# Substitutions in a minibinder against a universal stress protein

The starting design was a 66-residue minibinder that paired one of its strands with the C-terminal strand of a universal stress protein from Bacilli and laid its helix against a neighbouring target helix. All complexes were modelled, so structures and binding outcomes alike are predictions rather than measurements.

Target sequence: MVETYKNIVVAVDFSEKAKIAFERGIHLAKLTGAQLHLVCVIDTHSFGSVEAYDLKYAKELKEKAIVQLEQYKNKAAQAGIENVQLVVEEGSPKVILTSLTEADLIIVGATGLNRAERFLLGSVSENVVRSSTCDVLVVR

Starting binder: MREEILEIPGERVRAREVKSPGGYHAIYETDYFLYVVRDPEAGLSFAEPEFTRRLLAYVVEAAENQ

This is the structural model for those sequences.
């Protein structure tokens, strides 16, 4: 018996693989009637330690991410998916993406902005596959 | 670990059953995606082709929109 997804999370770092993950999320939301959650994590752990200068930069990245997610939401609406929630969080992508307790499915790209190799998993996607308690779809 | 190749229209899917910290899961893999299904009943049987085929239909249809 195939269960119906209710909450689909797409992890968005605005890479090419994230674009494909988003398109897969739209398709699956159409098939299942699920709410689509577009989640962008501003990775503050890559800063080493958080300082006042780094916090200002993180705020600017968050504001930019919100604008870009609105564009994705508009694309989802054009495809007939109106039930879309935008989420921007600051912190560790590995921790945040595996802590989404309402998610029934998490869709991630195999690699992020800094990797082009299609058969390798980035550290975030590998952690989501290993540690998530819900279903996971990795776009390669 | 159990491993099987599933044939579906337009795609050959490598299926595996593994144990993870969250319990058992099934992994379905192609060149284009890796799909991990968590199941509280653990270790979904590859001998239930109708269930497997229906589960993969969602993933294959998503791939066709690339």
């Amino acid at each position: 018996m195939v269960e119906t997804y209710k909450n689909i999370v797409v992890a968005v770092d605005f890479s090419e693989k994230a674009k494909i993950a988003f398109e897969r999320g739209i398709h699956l939301a159409k098939l299942t009637g699920a709410q689509l959650h577009l989640v962008c994590v501003i990775d503050t752990h890559s800063f080493g330690s958080v300082e006042a200068y780094d916090l200002k930069y993180a705020k600017e990245l968050k504001e930019k991410a919100i604008v870009q997610l609105e564009q994705y939401k508009n694309k989802a609406a054009q495809a007939g998916i109106e039930n879309v929630q935008l989420v921007v969080e600051e912190g560790s992508p590995k921790v945040i993406l595996t802590s989404l307790t309402e998610a029934d499915l998490i869709i991630v790209g195999a690699t992020g902005l800094n990797r082009a190799e299609r058969f390798l998993l980035g550290s975030v996607s590998e952690n989501v596959v290993r540690s998530s308690t819900c279903d996971v779809l990795v776009v390669r | 670990m159990r491993e099987e190749i599933l044939e579906i229209p337009g795609e050959r899917v490598r299926a595996r059953e593994v144990k993870s910290p969250g319990g058992y899961h099934a992994i379905y893999e192609t060149d284009y995606f890796l799909y991990v299904v968590r199941d509280p009943e653990a270790g979904l049987s590859f001998a239930e082709p109708e269930f497997t085929r229906r589960l993969l239909a969602y993933v294959v249809e998503a791939a066709e929109n690339q």

Residues belong to the binder unless identified as the target's. Y32, L34 and V36 formed backbone hydrogen bonds with target R140, V138 and V136, respectively, while F33 and Y35 rested on target L137. E29 and R38 made polar contacts at opposite ends of this pairing. Along the helix and just beyond it, Y58 met target L31, and A62 and Q66 hydrogen-bonded to target R24. Each step was compared with the baseline, the best design up to that point.

## Step 1: E61D

E61, on the helix, had no consistent contact with the target. Once E61D was in the sequence, predicted affinity was essentially unchanged. Aspartate kept the charge and likewise found no partner, and the starting design remained the baseline.

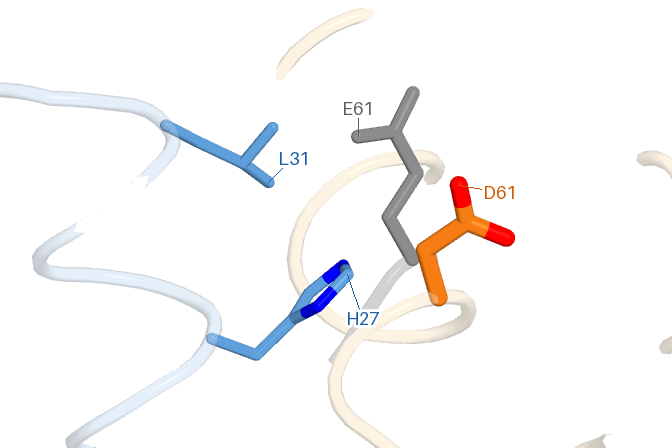
E61D is shown with the old side chain in gray, the new one in orange, and target H27 and L31 in blue. Only one of the repeated predictions is pictured each time, with dashes for its possible hydrogen bonds; the discussion ignores those that don't recur across predictions.

## Step 2: E29V/E61S

E29 lay against target R140 in a salt bridge, whereas E61 was unengaged. Relative to the baseline, E29V/E61S was predicted to bind worse and was set aside. V29 only grazed the arginine, and S61 remained free. Loss of the charge pair is the likely cause, although E29V was not tested alone.

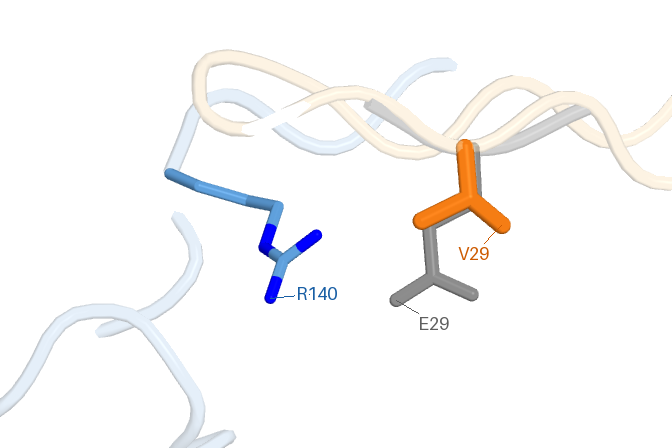
E29V is shown beside target R140.

## Step 3: N65L

N65, at the end of the helix, made no lasting contact. When N65L was applied, computed binding stayed flat. The leucine reached target H27, but this peripheral contact apparently added little, and it was not kept.

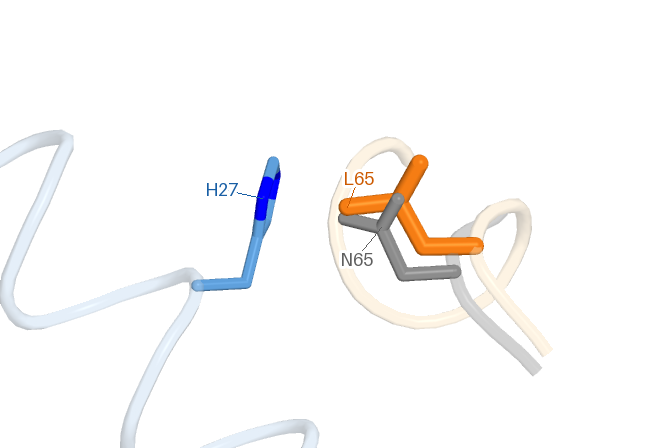
N65L is shown beside target H27.

## Step 4: Y32N

The loop residue Y32 bonded to target R140, backbone to backbone. Computationally, the binder carrying Y32N bound comparably to the baseline, which was retained. Q66 lost its packing against target I20, but N32 preserved the hydrogen bond, which requires no aromatic ring.

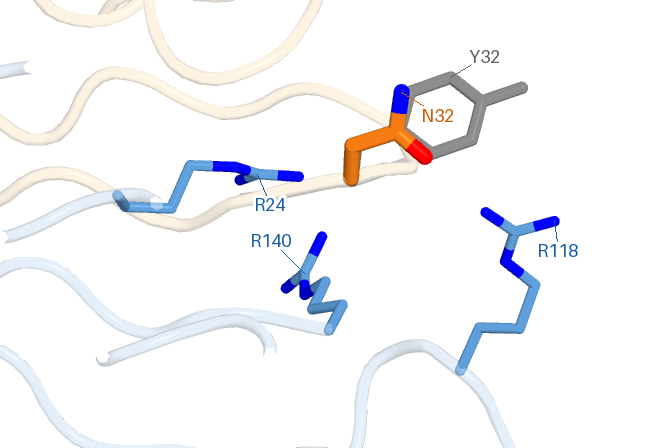
Y32N is shown with target R24, R118 and R140.

## Step 5: Y32H

Histidine next replaced the same backbone-bonded tyrosine. With Y32H installed, the design was modelled as an equivalent binder and was not adopted. The bond to target R140 survived, while F51 gained contact with target E3 and Q66 drew away from target I20. The main chain again seemed to be what mattered here.

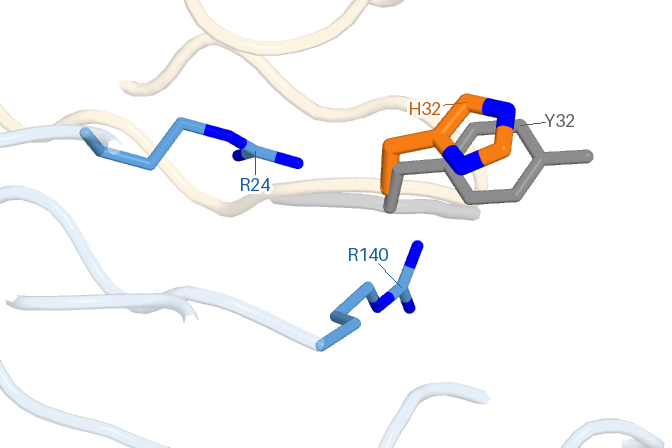
Y32H is shown with target R24 and R140.

## Step 6: F33Q/A63E

F33, on the pairing strand, covered target L137, and A63, on the helix, brushed target R24. For the F33Q/A63E variant, predicted binding deteriorated sharply, and the pair was rejected. The binder could not be placed reliably, leaving its contacts unknown. A polar glutamine would plausibly cover leucine poorly, but the effects of the two substitutions could not be separated.

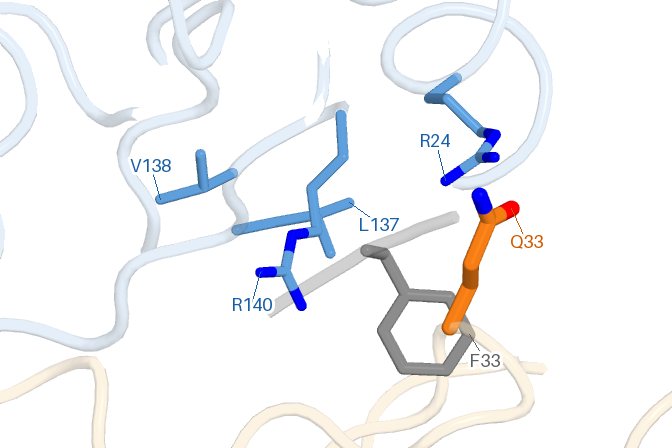
F33Q is shown with the variant laid onto the earlier design's pose, near target R24, L137, V138 and R140.

## Step 7: F51L

F51, early in the helix, made only glancing contact with target V2. Once F51L was in the sequence, predicted affinity was higher, and the variant became the baseline. L51 settled against target E3, V59 met target L28, and the backbone of D31 hydrogen-bonded to target R118. These scattered gains suggest that the smaller side chain let the whole binder sit more snugly.

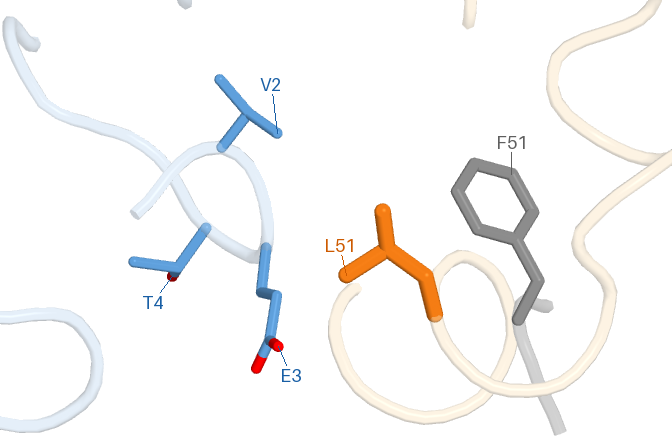
F51L is shown with the old binder laid onto the new pose, beside target V2, E3 and T4.

## Step 8: L55V

One helical turn further on, L55 rested against target Y5. Relative to the baseline, L55V was predicted to bind better and was carried forward. V55 contacted target L28 instead, L51 reached target T4 and Y5, and L34 met target V129. Y58 left target L31 and T32, and Y32 lost a backbone hydrogen bond to target R24. The shorter valine probably allowed the helix to shift into a better overall fit.

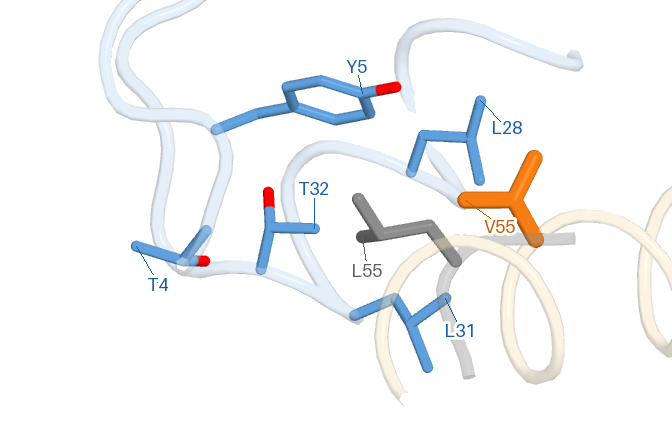
L55V is shown among target T4, Y5, L28, L31 and T32.

## Step 9: D39N

D39, in the loop after the pairing strand, had no regular partner on the target. When D39N was applied, predicted binding stayed level, and the baseline stood. N39 skimmed target M1, and R38 lost contact with target T133. The negative charge appeared dispensable.

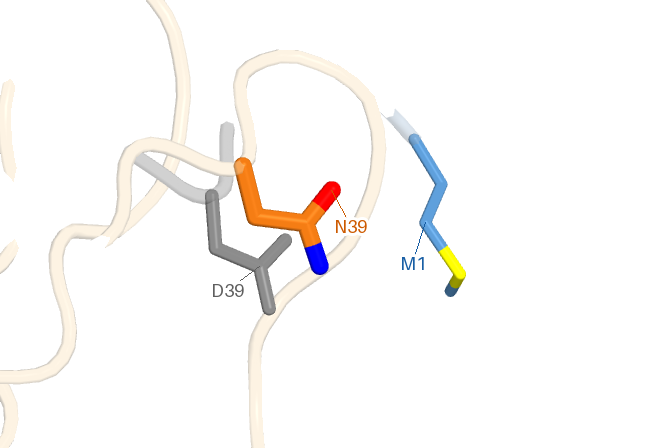
D39N is shown near target M1.

## Step 10: V59L

V59 pointed from the helix onto target L137. Computationally, the binder carrying V59L bound unfavorably compared with the baseline, so valine stayed. L59 touched both L28 and L137 of the target, but L34 parted from target V129. The extra bulk may have crowded the interface and disturbed packing along the strand.

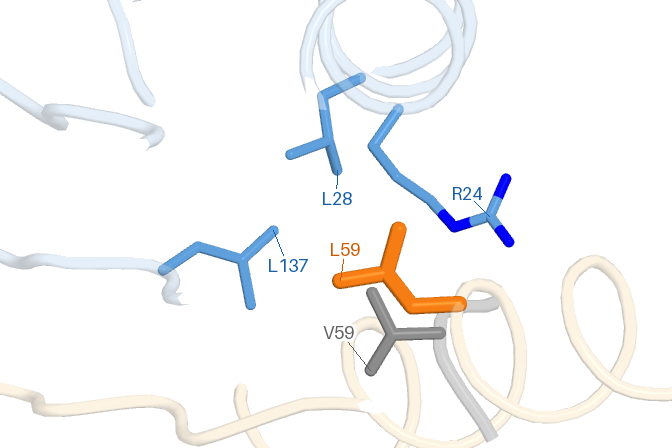
V59L is shown with target R24, L28 and L137.

## Step 11: R38K/P49D

R38 hydrogen-bonded to the backbone of target V129, S132 and C134, lay against target T133 and C134, and bonded through its own backbone to target D135. P49, in a loop, rested on target M1. With R38K/P49D installed, the design was modelled as a superior binder and became the baseline.

K38 kept the bonds to target V129, S132 and D135 and the packing against target C134, while D49 still met target M1. Lysine, like arginine, suits the carbonyls exposed at the end of a helix. With no contact gained, however, the improvement had no evident explanation and could not be assigned to either substitution.

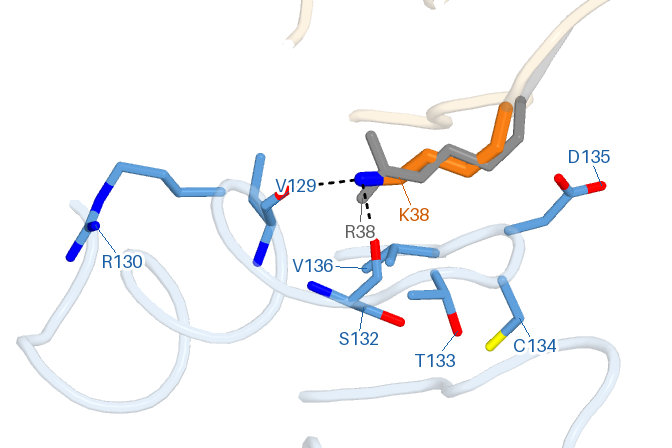
R38K is shown with target V129, R130 and S132 through V136.

## Step 12: R12P

R12 sat on the second strand, away from the target. For the R12P variant, predicted binding persisted unchanged, as did the baseline. P12 made no contact either. Proline often disrupts strands, but any such effect apparently did not reach the interface.

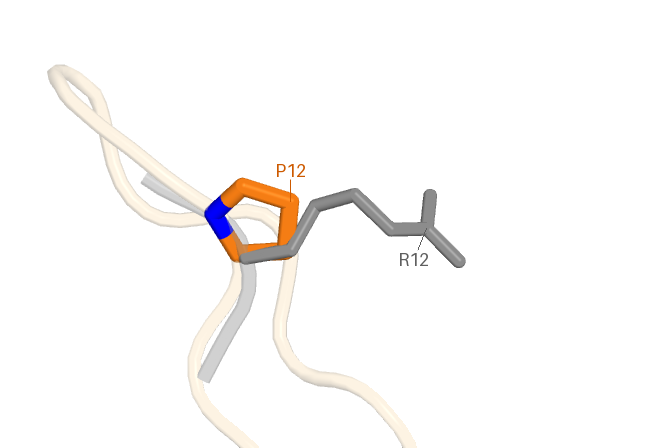
R12P is shown with no target residue close enough to be drawn.

## Step 13: F33E

The ring of F33 still lay over target L137. Once F33E was in the sequence, predicted affinity was far lower, and the variant was discarded. E33 contacted target V139 and formed a salt bridge with target R24. V36 replaced L34 against target V129, while V59 and Q66 lost their packing on target L137 and I20, respectively. The new charge pair seemingly could not compensate for uncovering a hydrophobic patch, a reading consistent with step 6.

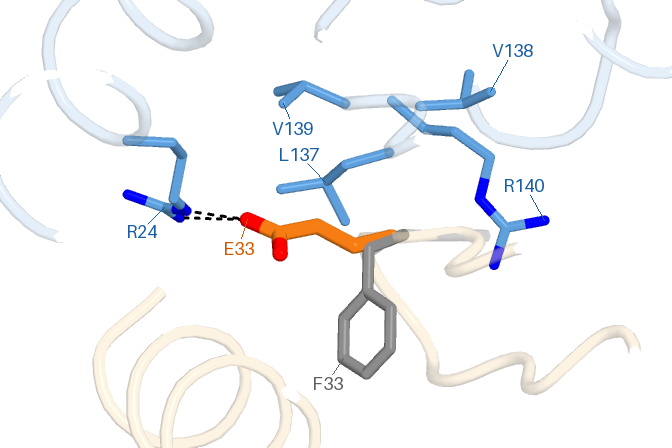
F33E is shown with target R24 and L137 through R140.

## Step 14: Y32Q/K38R

Y32 held the backbone of target R140, and the K38 side chain bonded to that of target V129 and S132. Relative to the baseline, Y32Q/K38R was expected to bind about the same and was not kept. Q32 preserved the backbone bond, and arginine regained its hydrogen bond to target C134. Unless opposing effects cancelled, either basic residue served at position 38.

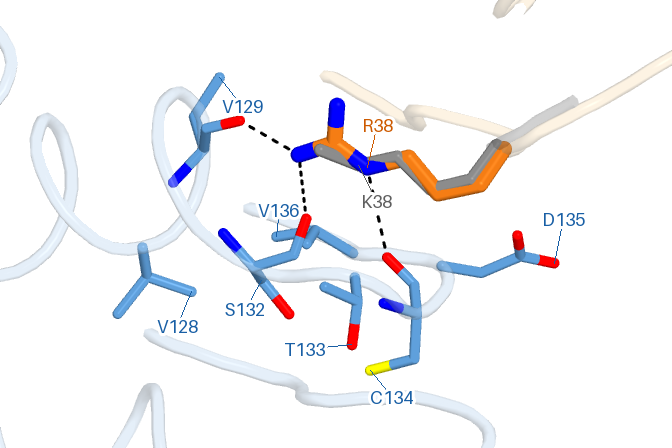
K38R is shown with target V128, V129 and S132 through V136.

## Step 15: Y35Q/V55L

Y35 hydrogen-bonded to target Y5 and leaned on target L137, while V55 contacted target L28. When Y35Q/V55L was applied, predicted binding went down steeply, and the baseline was retained. No dependable binding arrangement emerged. V55L reversed a favorable substitution, but earlier designs had docked with L55, so losing the tyrosine ring probably contributed, though its share was not isolated.

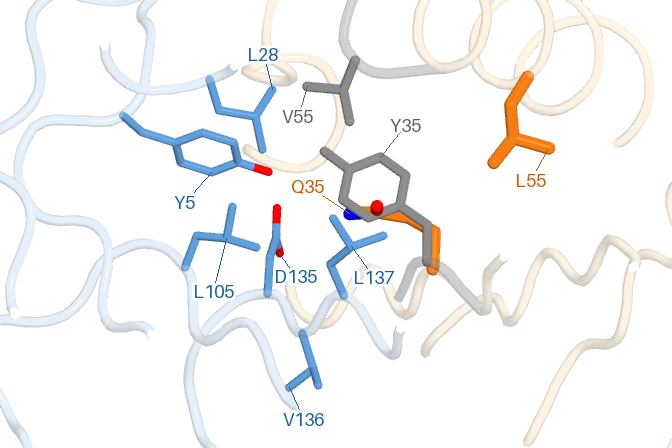
Y35Q/V55L is shown with target Y5, L28, L105 and D135 through L137.

## Step 16: Y32S

Y32 continued to pair with the main chain of target R140. Computationally, the binder carrying Y32S bound comparably to the baseline, and tyrosine stayed. Even the small serine maintained the bond, further evidence that this side chain mattered little.

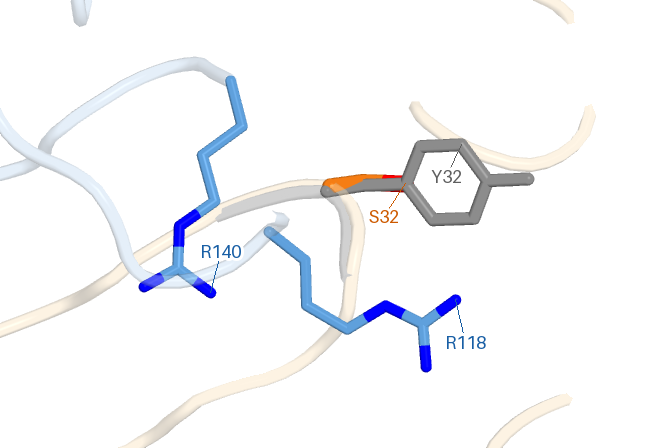
Y32S is shown with target R118 and R140.

## Step 17: P9A/S20L

P9 and S20 occupied loops and had no stable contact with the target. With P9A/S20L installed, the design was predicted to be a superior binder and became the baseline. A9 stayed clear of the target, while L20 lightly touched target V129 and R130. Such marginal contact hardly explains the gain, and either substitution might have acted through loop conformation.

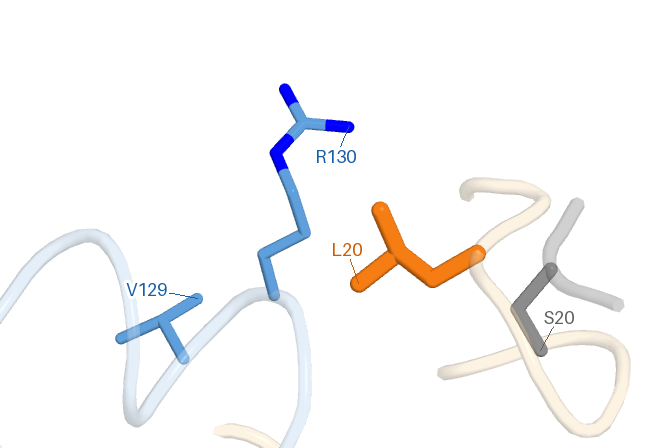
S20L is shown near target V129 and R130.

## Step 18: K38R/R54E

In this baseline, K38 bonded to target S132 and D135 and lay against target C134, while R54, on the helix, rested on target L31. For the K38R/R54E variant, computed binding remained much the same, and the pair was not adopted. R38 kept only its backbone bond to target D135, and E54 scarcely reached target L31. The thinner contacts did not explain the neutral result.

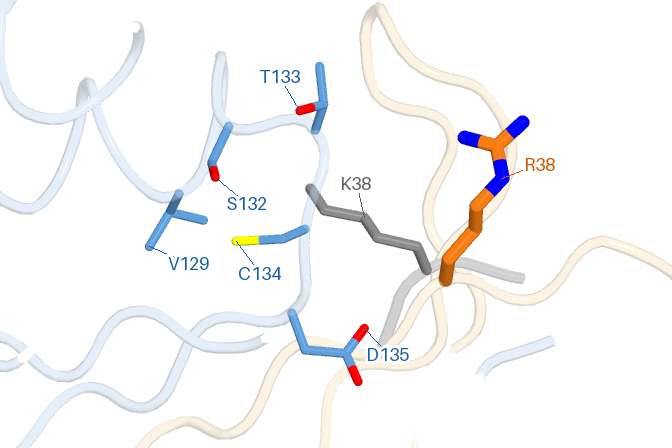
K38R is shown with target V129 and S132 through D135.

## Step 19: L20Y

L20 lay just within reach of target V129 and R130. Once L20Y was in the sequence, predicted affinity was about unchanged, and leucine was retained. Y20 made no persistent contact, suggesting that the leucine's light touch on the target had contributed little.

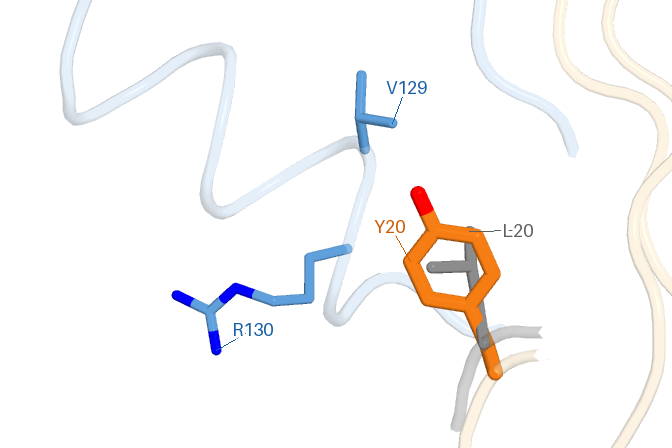
L20Y is shown near target V129 and R130.

## The design carrying P9A/S20L/R38K/P49D/F51L/L55V

The best design in the series was that of step 17, which also carried the substitutions from steps 7, 8 and 11. It was predicted to bind far better than the start, and its interface was modelled with confidence.

Final binder: MREEILEIAGERVRAREVKLPGGYHAIYETDYFLYVVKDPEAGLSFAEDELTRRVLAYVVEAAENQ

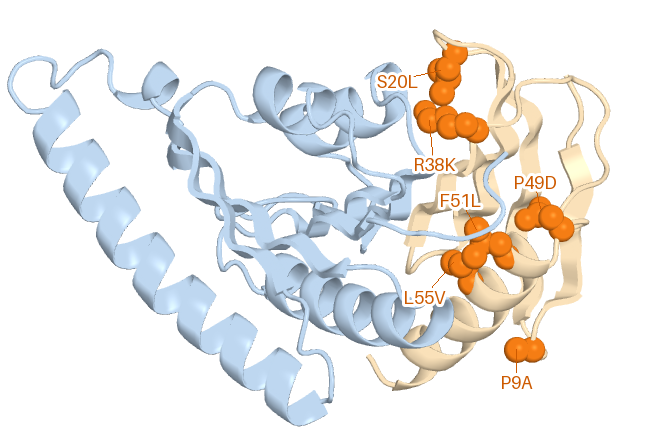
The whole final complex is shown with the target in pale blue, the binder in pale orange and the side chains that differ from the start as orange spheres.

## What the predictions favored

The predictions favored a binder that paired its backbone with target V136, V138 and R140 and surrounded that pairing with hydrophobic side chains. Aromatic F33 and Y35 covered target L137, with Y35 also bonding to target Y5, while L34 and V36 met target V129. Every variant that replaced either ring with glutamine or glutamate fared far worse, although only F33E was tested alone.

On the helix, modest aliphatic residues were preferred: leucine over phenylalanine at 51, beside the target's N-terminus, and valine over leucine at 55 and 59, against target L28 and L137. At the ends of the pairing, the models supported an acidic residue at 29, facing target R140, and lysine or arginine at 38, facing the target backbone. Positions 12, 32, 39 and 65 tolerated the substitutions tried, as did 61 with aspartate. The changes to avoid were polar replacements over target L137, added bulk on the helix's contact face and, less certainly, loss of the salt bridge to target R140.